# Reshaping a nanobody against an Hpt domain protein

We began with a 124-residue nanobody that had no reliable placement on its target, an Hpt domain-containing protein from Palleronia sediminis. Structures and binding verdicts alike came from evaluating computed models, with nothing measured.

The target sequence: MVWSEGRTGPTTMLIDESRLSTLISDVGADSLGELLDIFERETGQKIASLAACPPERLSAAYHFVKGSAQNLGLAELAALCRQAEHDAARGVIPDAARVRDCFHASFAALRARCD

The starting nanobody: QVQLQESGGGLVQAGGSLRLSCAASGRNLRPFAIGWFRQAPGKEREFVAAIFLLINITYDADSVKGRFAISRDNAKNTVYLQMNSLKPEDTAVYYCAAQVKFLRSDIYGGYGYWGQGTQVTVSS

Numbering ran sequentially along each chain, without an antibody scheme. Every substitution was made in the binder, and each design was built on the best design so far and compared with it.

## p.Tyr59Lys/p.Phe102Asn/p.Arg104Ala

Predicted binding was weaker with these substitutions. They removed two aromatic rings and moved a positive charge from CDR3 to CDR2, but without a dependable pose we had no contacts to explain the result.

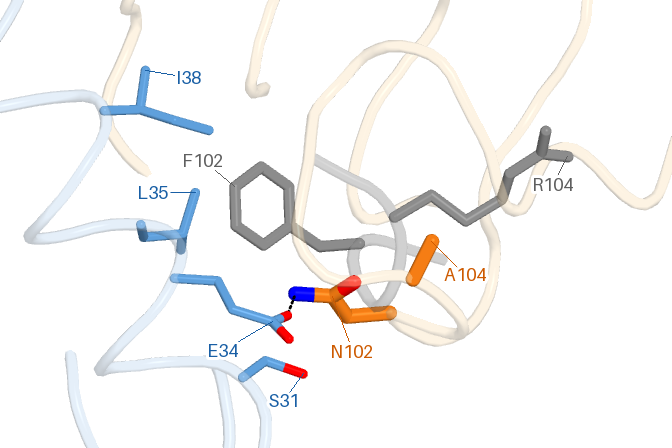
The binder's p.Phe102Asn/p.Arg104Ala near target Ser31, Glu34, Leu35 and Ile38, with old side chains gray, new ones orange and target residues blue. Only one of the repeated predictions is pictured each time, with dashes for its possible hydrogen bonds; some don't hold up in repeat predictions, and the text doesn't count them.

## p.Leu53Val/p.Leu103Ile

These conservative swaps in CDR2 and CDR3 left predicted binding essentially unchanged. Both positions stayed aliphatic, the placement stayed uncertain, and we kept the starting design.

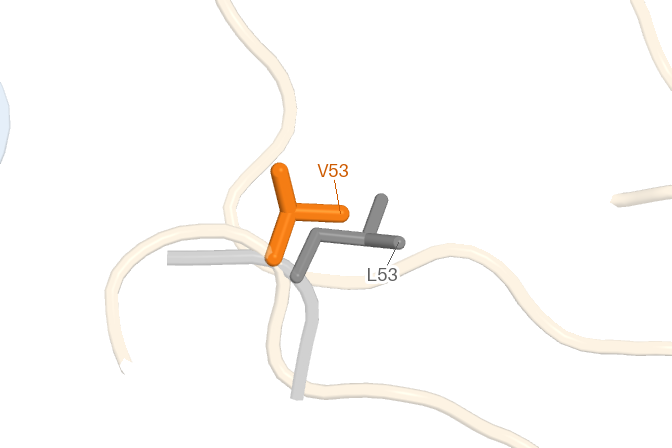
The p.Leu53Val site, with no target residue close enough to draw.

## p.Phe52Ser/p.Tyr59Gln

Making two CDR2 aromatics polar was computed to be roughly neutral. There was still no convincing pose, and neither substitution was kept.

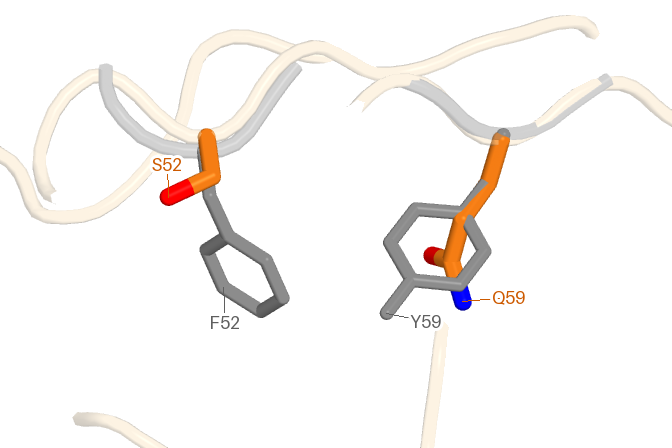
The p.Phe52Ser/p.Tyr59Gln sites, with the old binder laid onto the new pose and no target residue within drawing range.

## p.Asn56Val/p.Arg104Leu

This pair, in CDR2 and CDR3, reduced predicted binding. Both weaker designs to this point had lost binder Arg104, though always alongside other changes, and no trustworthy pose offered a reason.

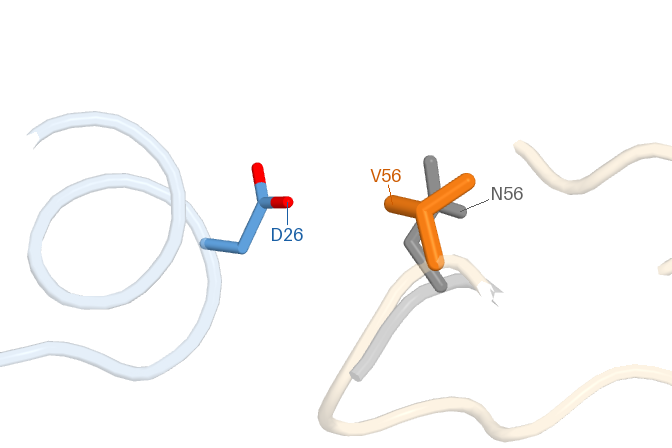
The p.Asn56Val site near target Asp26, with the old binder laid onto the new pose.

## p.Leu53Phe/p.Leu54Gly/p.Ile55Val

Rewriting three consecutive CDR2 residues was computed to be unfavorable. The stretch gained a ring and a flexible glycine, yet the binder remained unplaced and the cause unclear.

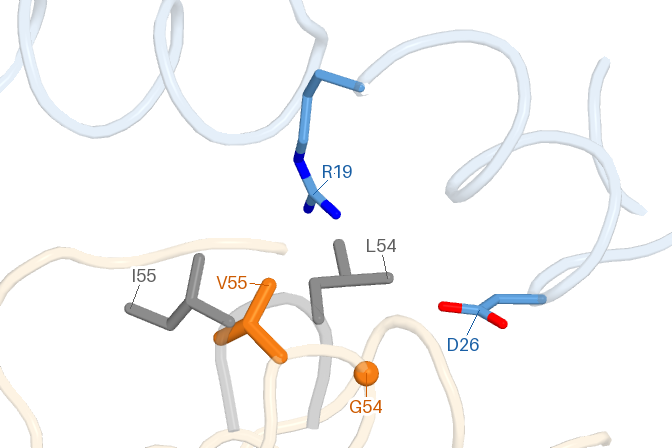
The p.Leu54Gly/p.Ile55Val sites near target Arg19 and Asp26, with the old binder laid onto the new pose.

## p.Leu29Gln/p.Ile55Leu

Predicted binding was stronger with this pair, and it became the best design so far. We now had a credible pose on the target's helices. Binder Leu55, in CDR2, rested against target Phe39 and Ser68, while Gln29, in CDR1, made no lasting contact.

Leucine branches farther from the backbone than isoleucine, which may have let it fit this surface better. The two substitutions arrived together, however, so neither could claim the gain.

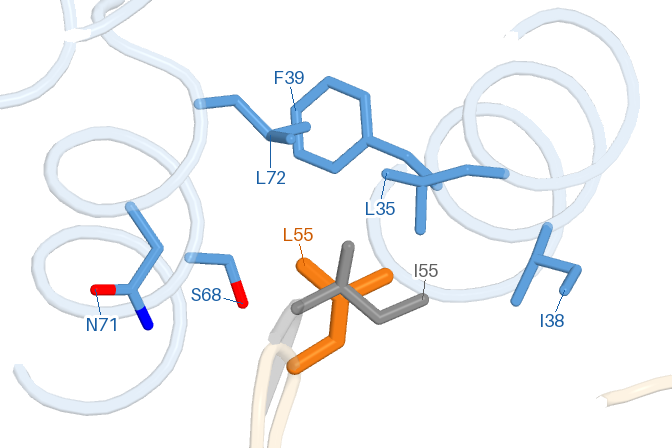
The p.Ile55Leu site among target Leu35, Ile38, Phe39, Ser68, Asn71 and Leu72.

## p.Phe32Leu/p.Asn56Trp

These substitutions improved predicted binding, and we carried both forward. In CDR2, Asn56 had only grazed target Phe64, whereas the broad ring of Trp56 lay against target His63, Phe64 and Gly67. In CDR1, Leu32 touched target Asp26 and Val27 more lightly than phenylalanine had.

Nearby, binder Leu55 took over the packing against target Leu35 from Leu54, and exchanged its packing on target Ser68 for a backbone hydrogen bond. The benefit may have reflected this wider resettling of CDR2.

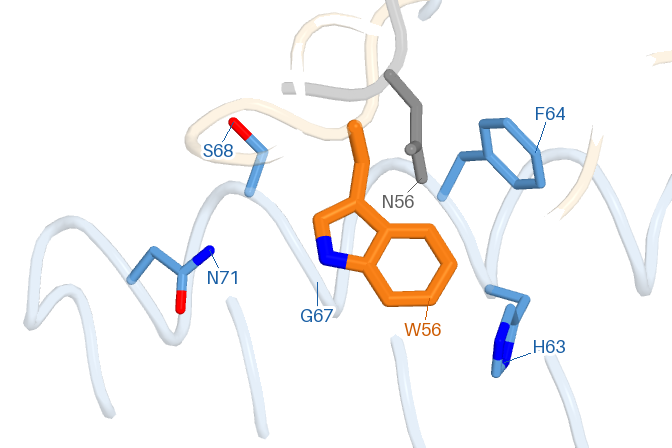
The p.Asn56Trp site beside target His63, Phe64, Gly67, Ser68 and Asn71.

## p.Arg30Tyr/p.Leu54Tyr

Introducing two tyrosines was computed to be unfavorable, so we dropped them. Binder Arg30, in CDR1, had formed a salt bridge with target Asp26, which an uncharged tyrosine could not replace. Tyr54 kept the contact with target Leu23 and added Val27 and Leu35, but lost the backbone hydrogen bond to target Asn71. The extra packing plausibly failed to repay those polar losses.

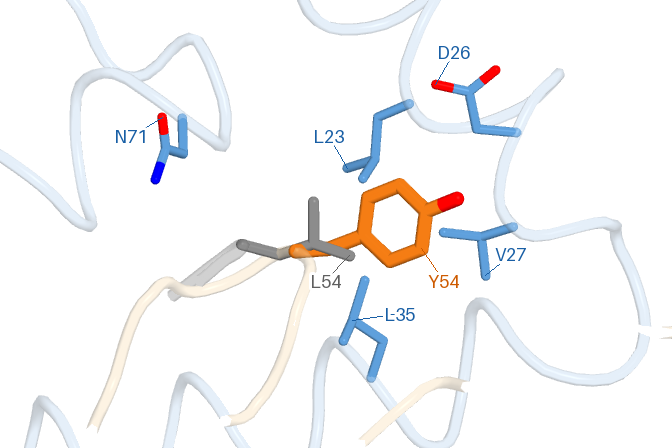
The p.Leu54Tyr site with target Leu23, Asp26, Val27, Leu35 and Asn71.

## p.Phe52Asn/p.Leu54Ile/p.Lys101Arg

With these three, predicted binding was stronger, giving a new best design so far. Binder Ile54 shifted from target Leu23 to Val27 and Leu35 while preserving the backbone hydrogen bond to Asn71. In CDR3, Arg101 formed a salt bridge with target Asp30, where lysine had found no stable partner.

Binder Asn52 only brushed target Leu35 and Ile38, which phenylalanine had covered. Meanwhile Leu32 settled onto target Val27, and Trp56 left target His63 and Phe64 for Asn71. Hydrophobic fit and charge pairing could both have contributed.

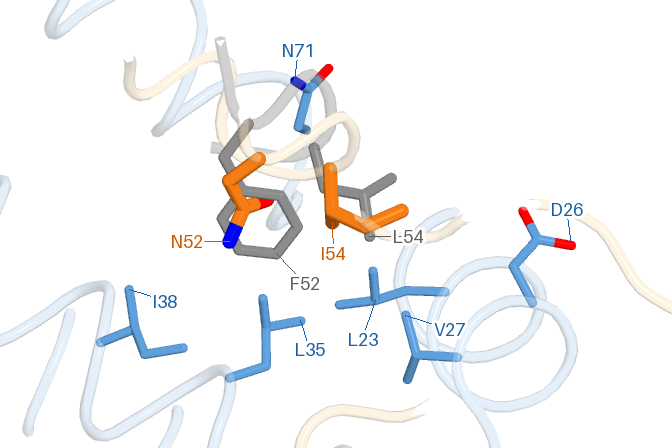
The p.Phe52Asn/p.Leu54Ile sites with target Leu23, Asp26, Val27, Leu35, Ile38 and Asn71.

## p.Leu32Gly/p.Ile57Asn

Predicted binding fell sharply with this pair, which was discarded. Glycine left binder position 32 without a side chain to meet target Val27, and Ile54 lost its hold on that valine too. In CDR2, Asn57 gave up isoleucine's packing on target Phe64 but added a hydrogen bond to Glu42. Uncovering the hydrophobic valine seemed the likelier cost.

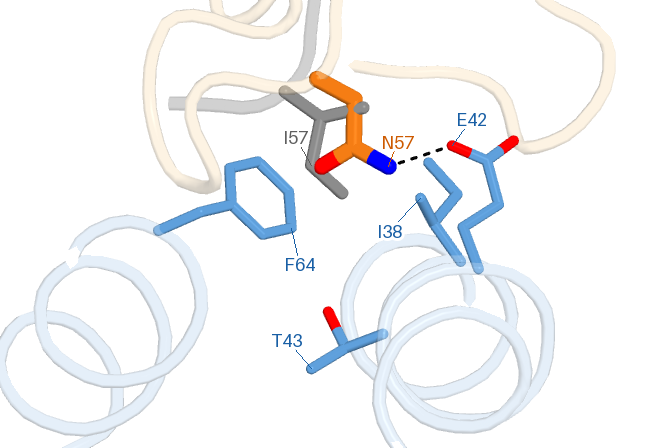
The p.Ile57Asn site near target Ile38, Glu42, Thr43 and Phe64.

## p.Ile57Thr/p.Tyr59Leu/p.Arg101Gly

This combination was computed to be strongly unfavorable, and the pose became unreliable. Binder Ile57 had packed against target Glu42 and Phe64, Tyr59 had hydrogen-bonded to Glu42, and Arg101 had paired with Asp30. Leucine and glycine could not supply those polar interactions, so the binder may have lost several anchors at once.

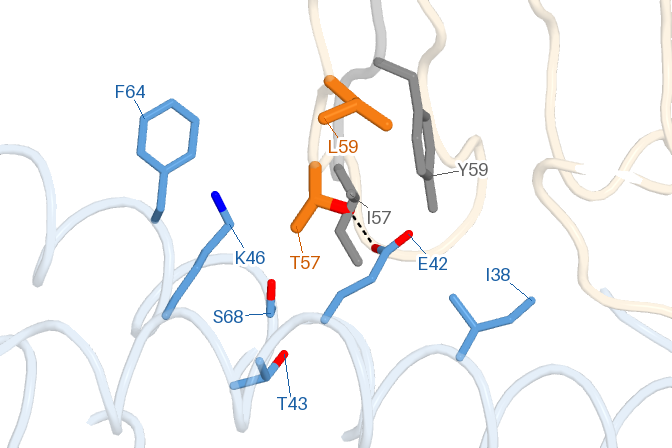
The p.Ile57Thr/p.Tyr59Leu sites with target Ile38, Glu42, Thr43, Lys46, Phe64 and Ser68.

## p.Leu32Gly/p.Leu103Thr

Here predicted binding was much weaker, and no secure placement survived. Binder Leu103, in CDR3, had merely skimmed target Glu34, so suspicion fell mainly on removing Leu32 from target Val27.

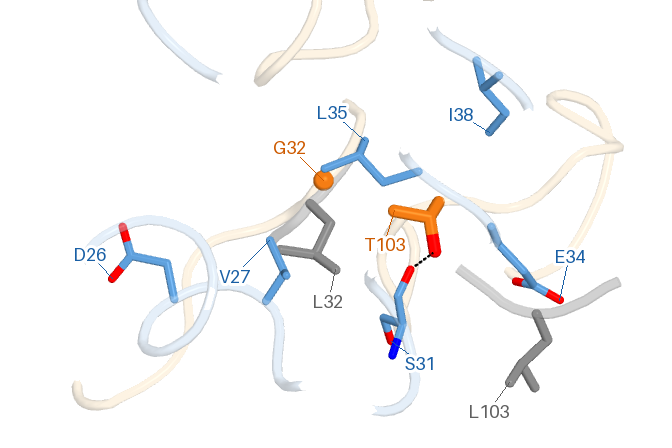
The p.Leu32Gly/p.Leu103Thr sites with target Asp26, Val27, Ser31, Glu34, Leu35 and Ile38.

## p.Ile57Asn/p.Tyr108Ile

Predicted binding was about the same with these two, and the best design so far stood. Binder Asn57 retained the packing on target Glu42 and Phe64, and its amide hydrogen-bonded to the glutamate. Position 108, in CDR3, had no persistent contact either way. Asparagine therefore looked tolerable at 57, pointing to Gly32 as the trouble in their earlier pairing.

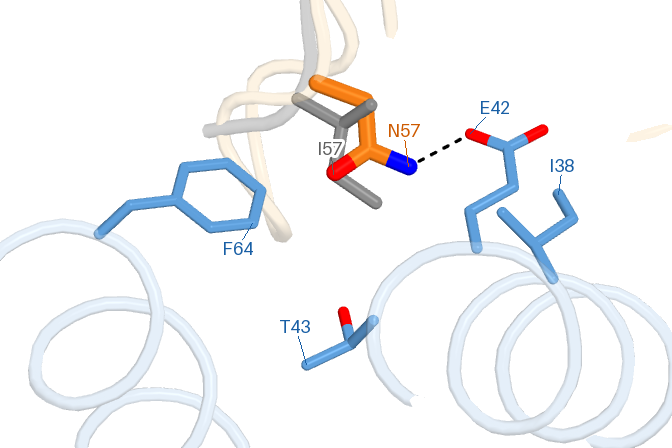
The p.Ile57Asn site beside target Ile38, Glu42, Thr43 and Phe64.

## p.Leu32Ala/p.Tyr108Ile

This design showed greatly reduced predicted binding and was set aside. Binder Ala32 no longer engaged target Val27, the pose shifted, and Arg30 lost its salt bridge to target Asp26. New CDR2 contacts with target His63, Phe64 and Asn71 did not make up for it. Because Ile108 had just appeared in a neutral design, we inferred that a methyl group was too small at 32.

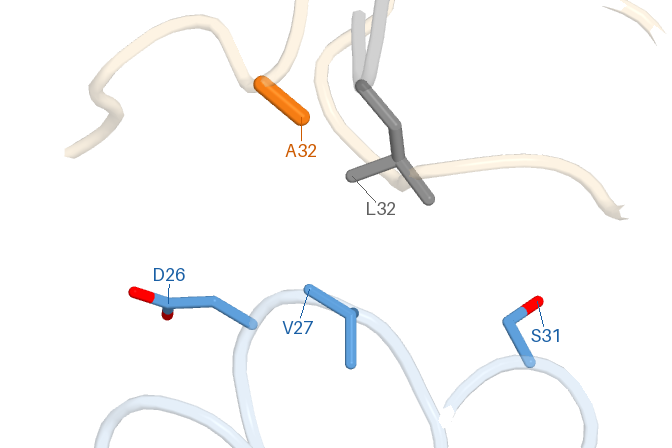
The p.Leu32Ala site near target Asp26, Val27 and Ser31.

## p.Trp56Ser/p.Ile57Asn/p.Ser105Gly/p.Gly109Ser

Together these were computed to be favorable, and all four entered the best design so far. Binder Ser56 gave up tryptophan's contact with target Asn71, so the large ring was apparently dispensable by now. Asn57 hydrogen-bonded to target Glu42 and stayed against Phe64.

In CDR3, Gly105 made a backbone hydrogen bond to target Glu34 that serine had not, perhaps because glycine allows more backbone conformations. Ser109 had no regular target partner. No design isolated the source of the gain.

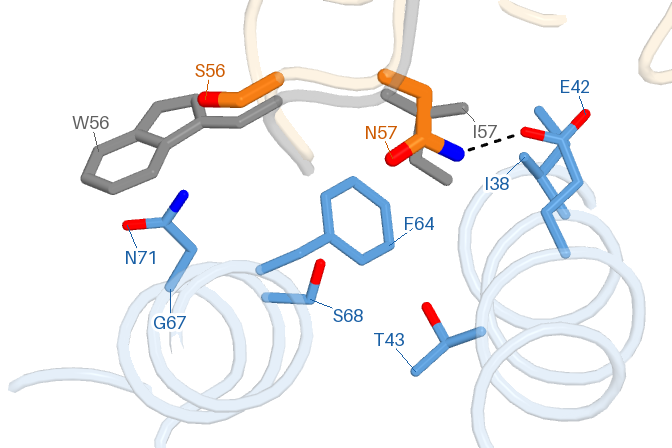
The p.Trp56Ser/p.Ile57Asn sites with target Ile38, Glu42, Thr43, Phe64, Gly67, Ser68 and Asn71.

## p.Leu32Ala/p.Asn52Asp/p.Ile54Val/p.Ser56Gly

Predicted binding was far weaker for this set, which had no dependable pose and was not kept. It shortened binder Leu32 and Ile54, both of which had rested on target Val27. It also put a negative charge at 52, near hydrophobic target Leu35 and Ile38. Any of these could have hurt.

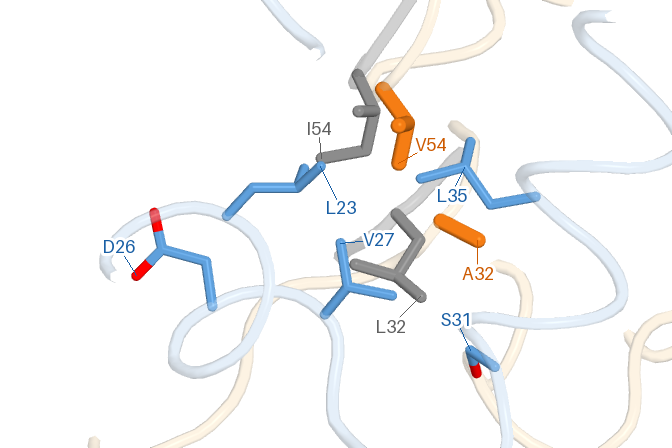
The p.Leu32Ala/p.Ile54Val sites with target Leu23, Asp26, Val27, Ser31 and Leu35, the variant laid onto the earlier design's pose.

## p.Leu32Gly/p.Leu55Gly

Two glycines were computed to be highly unfavorable, leaving the binder without a clear placement. Binder Leu55 had nestled among target Leu35, Ile38, Phe39 and Leu72, with a backbone hydrogen bond to Ser68. Emptying that patch was probably costly, although the loss of Leu32 from target Val27 might have sufficed alone.

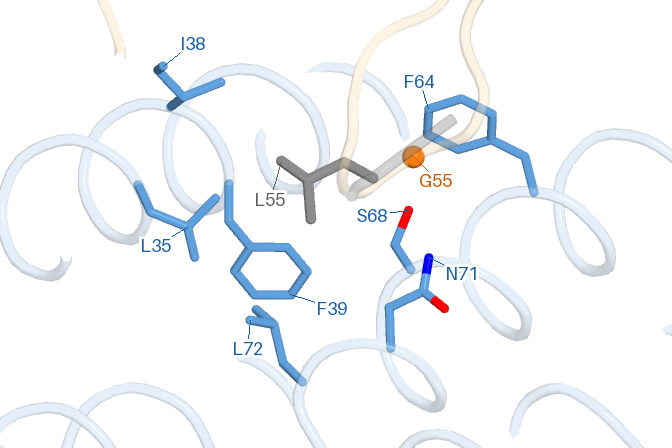
The p.Leu55Gly site among target Leu35, Ile38, Phe39, Phe64, Ser68, Asn71 and Leu72.

## p.Ile34Met/p.Leu53Trp

These substitutions, in CDR1 and CDR2, greatly reduced predicted binding and were dropped. Neither position consistently touched the target before or after. Yet binder Leu55 lost its packing on target Ile38 and its backbone bond to Ser68, as CDR2 formed other hydrogen bonds to Asn71 and Ser68. The new side chains may have acted indirectly by reshaping the loops.

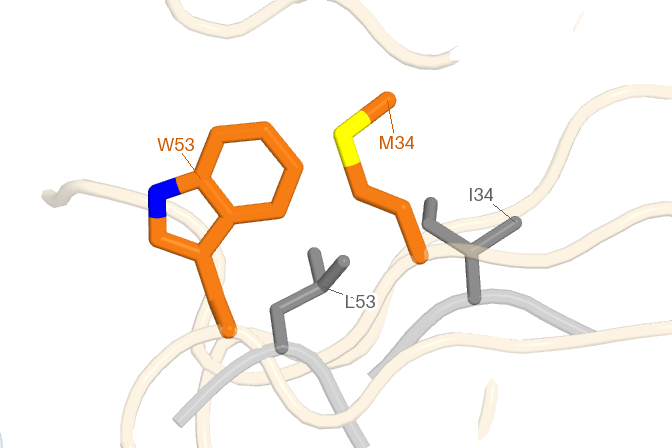
The p.Ile34Met/p.Leu53Trp sites, with no target residue near enough to draw.

## The final design and what the target wanted

The best design overall was the one completed by p.Trp56Ser/p.Ile57Asn/p.Ser105Gly/p.Gly109Ser. Its predicted binding was far stronger than the start's, with moderate confidence in the modelled interface.

The final sequence: QVQLQESGGGLVQAGGSLRLSCAASGRNQRPLAIGWFRQAPGKEREFVAAINLILSNTYDADSVKGRFAISRDNAKNTVYLQMNSLKPEDTAVYYCAAQVRFLRGDIYSGYGYWGQGTQVTVSS

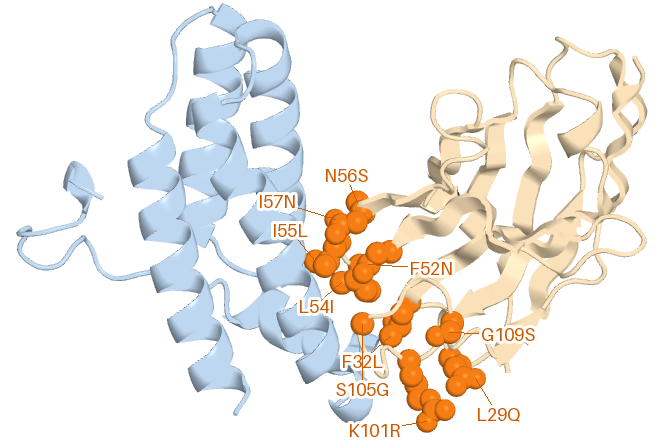
The whole final complex, with the target pale blue, the binder pale orange and side chains that differ from the start as orange spheres.

The predictions favored an aliphatic center. Binder Leu55 occupied the patch formed by target Leu35, Ile38, Phe39 and Leu72, Ile54 bridged target Val27 and Leu35, and Leu32 covered Val27. The backbones of Ile54 and Leu55 hydrogen-bonded to target Asn71 and Ser68, respectively.

Around that center, they favored partners for the target's acidic residues: binder Arg30 for Asp26, Asn57 and Tyr59 for Glu42, and the Gly105 backbone for Glu34. Binder Phe102 lay against target Ser31, Glu34 and Leu35, with a backbone bond to Ser31. Arg101 was retained, though its bridge to target Asp30 was not among the final contacts.

The clearest thing to avoid was glycine or alanine at binder position 32, since every such design had much weaker predicted binding. More tentatively, because the substitutions came in groups, the predictions argued against shrinking positions 54 and 55, stripping the polar groups from 30, 59 and 101, or placing a bulky aromatic at 53.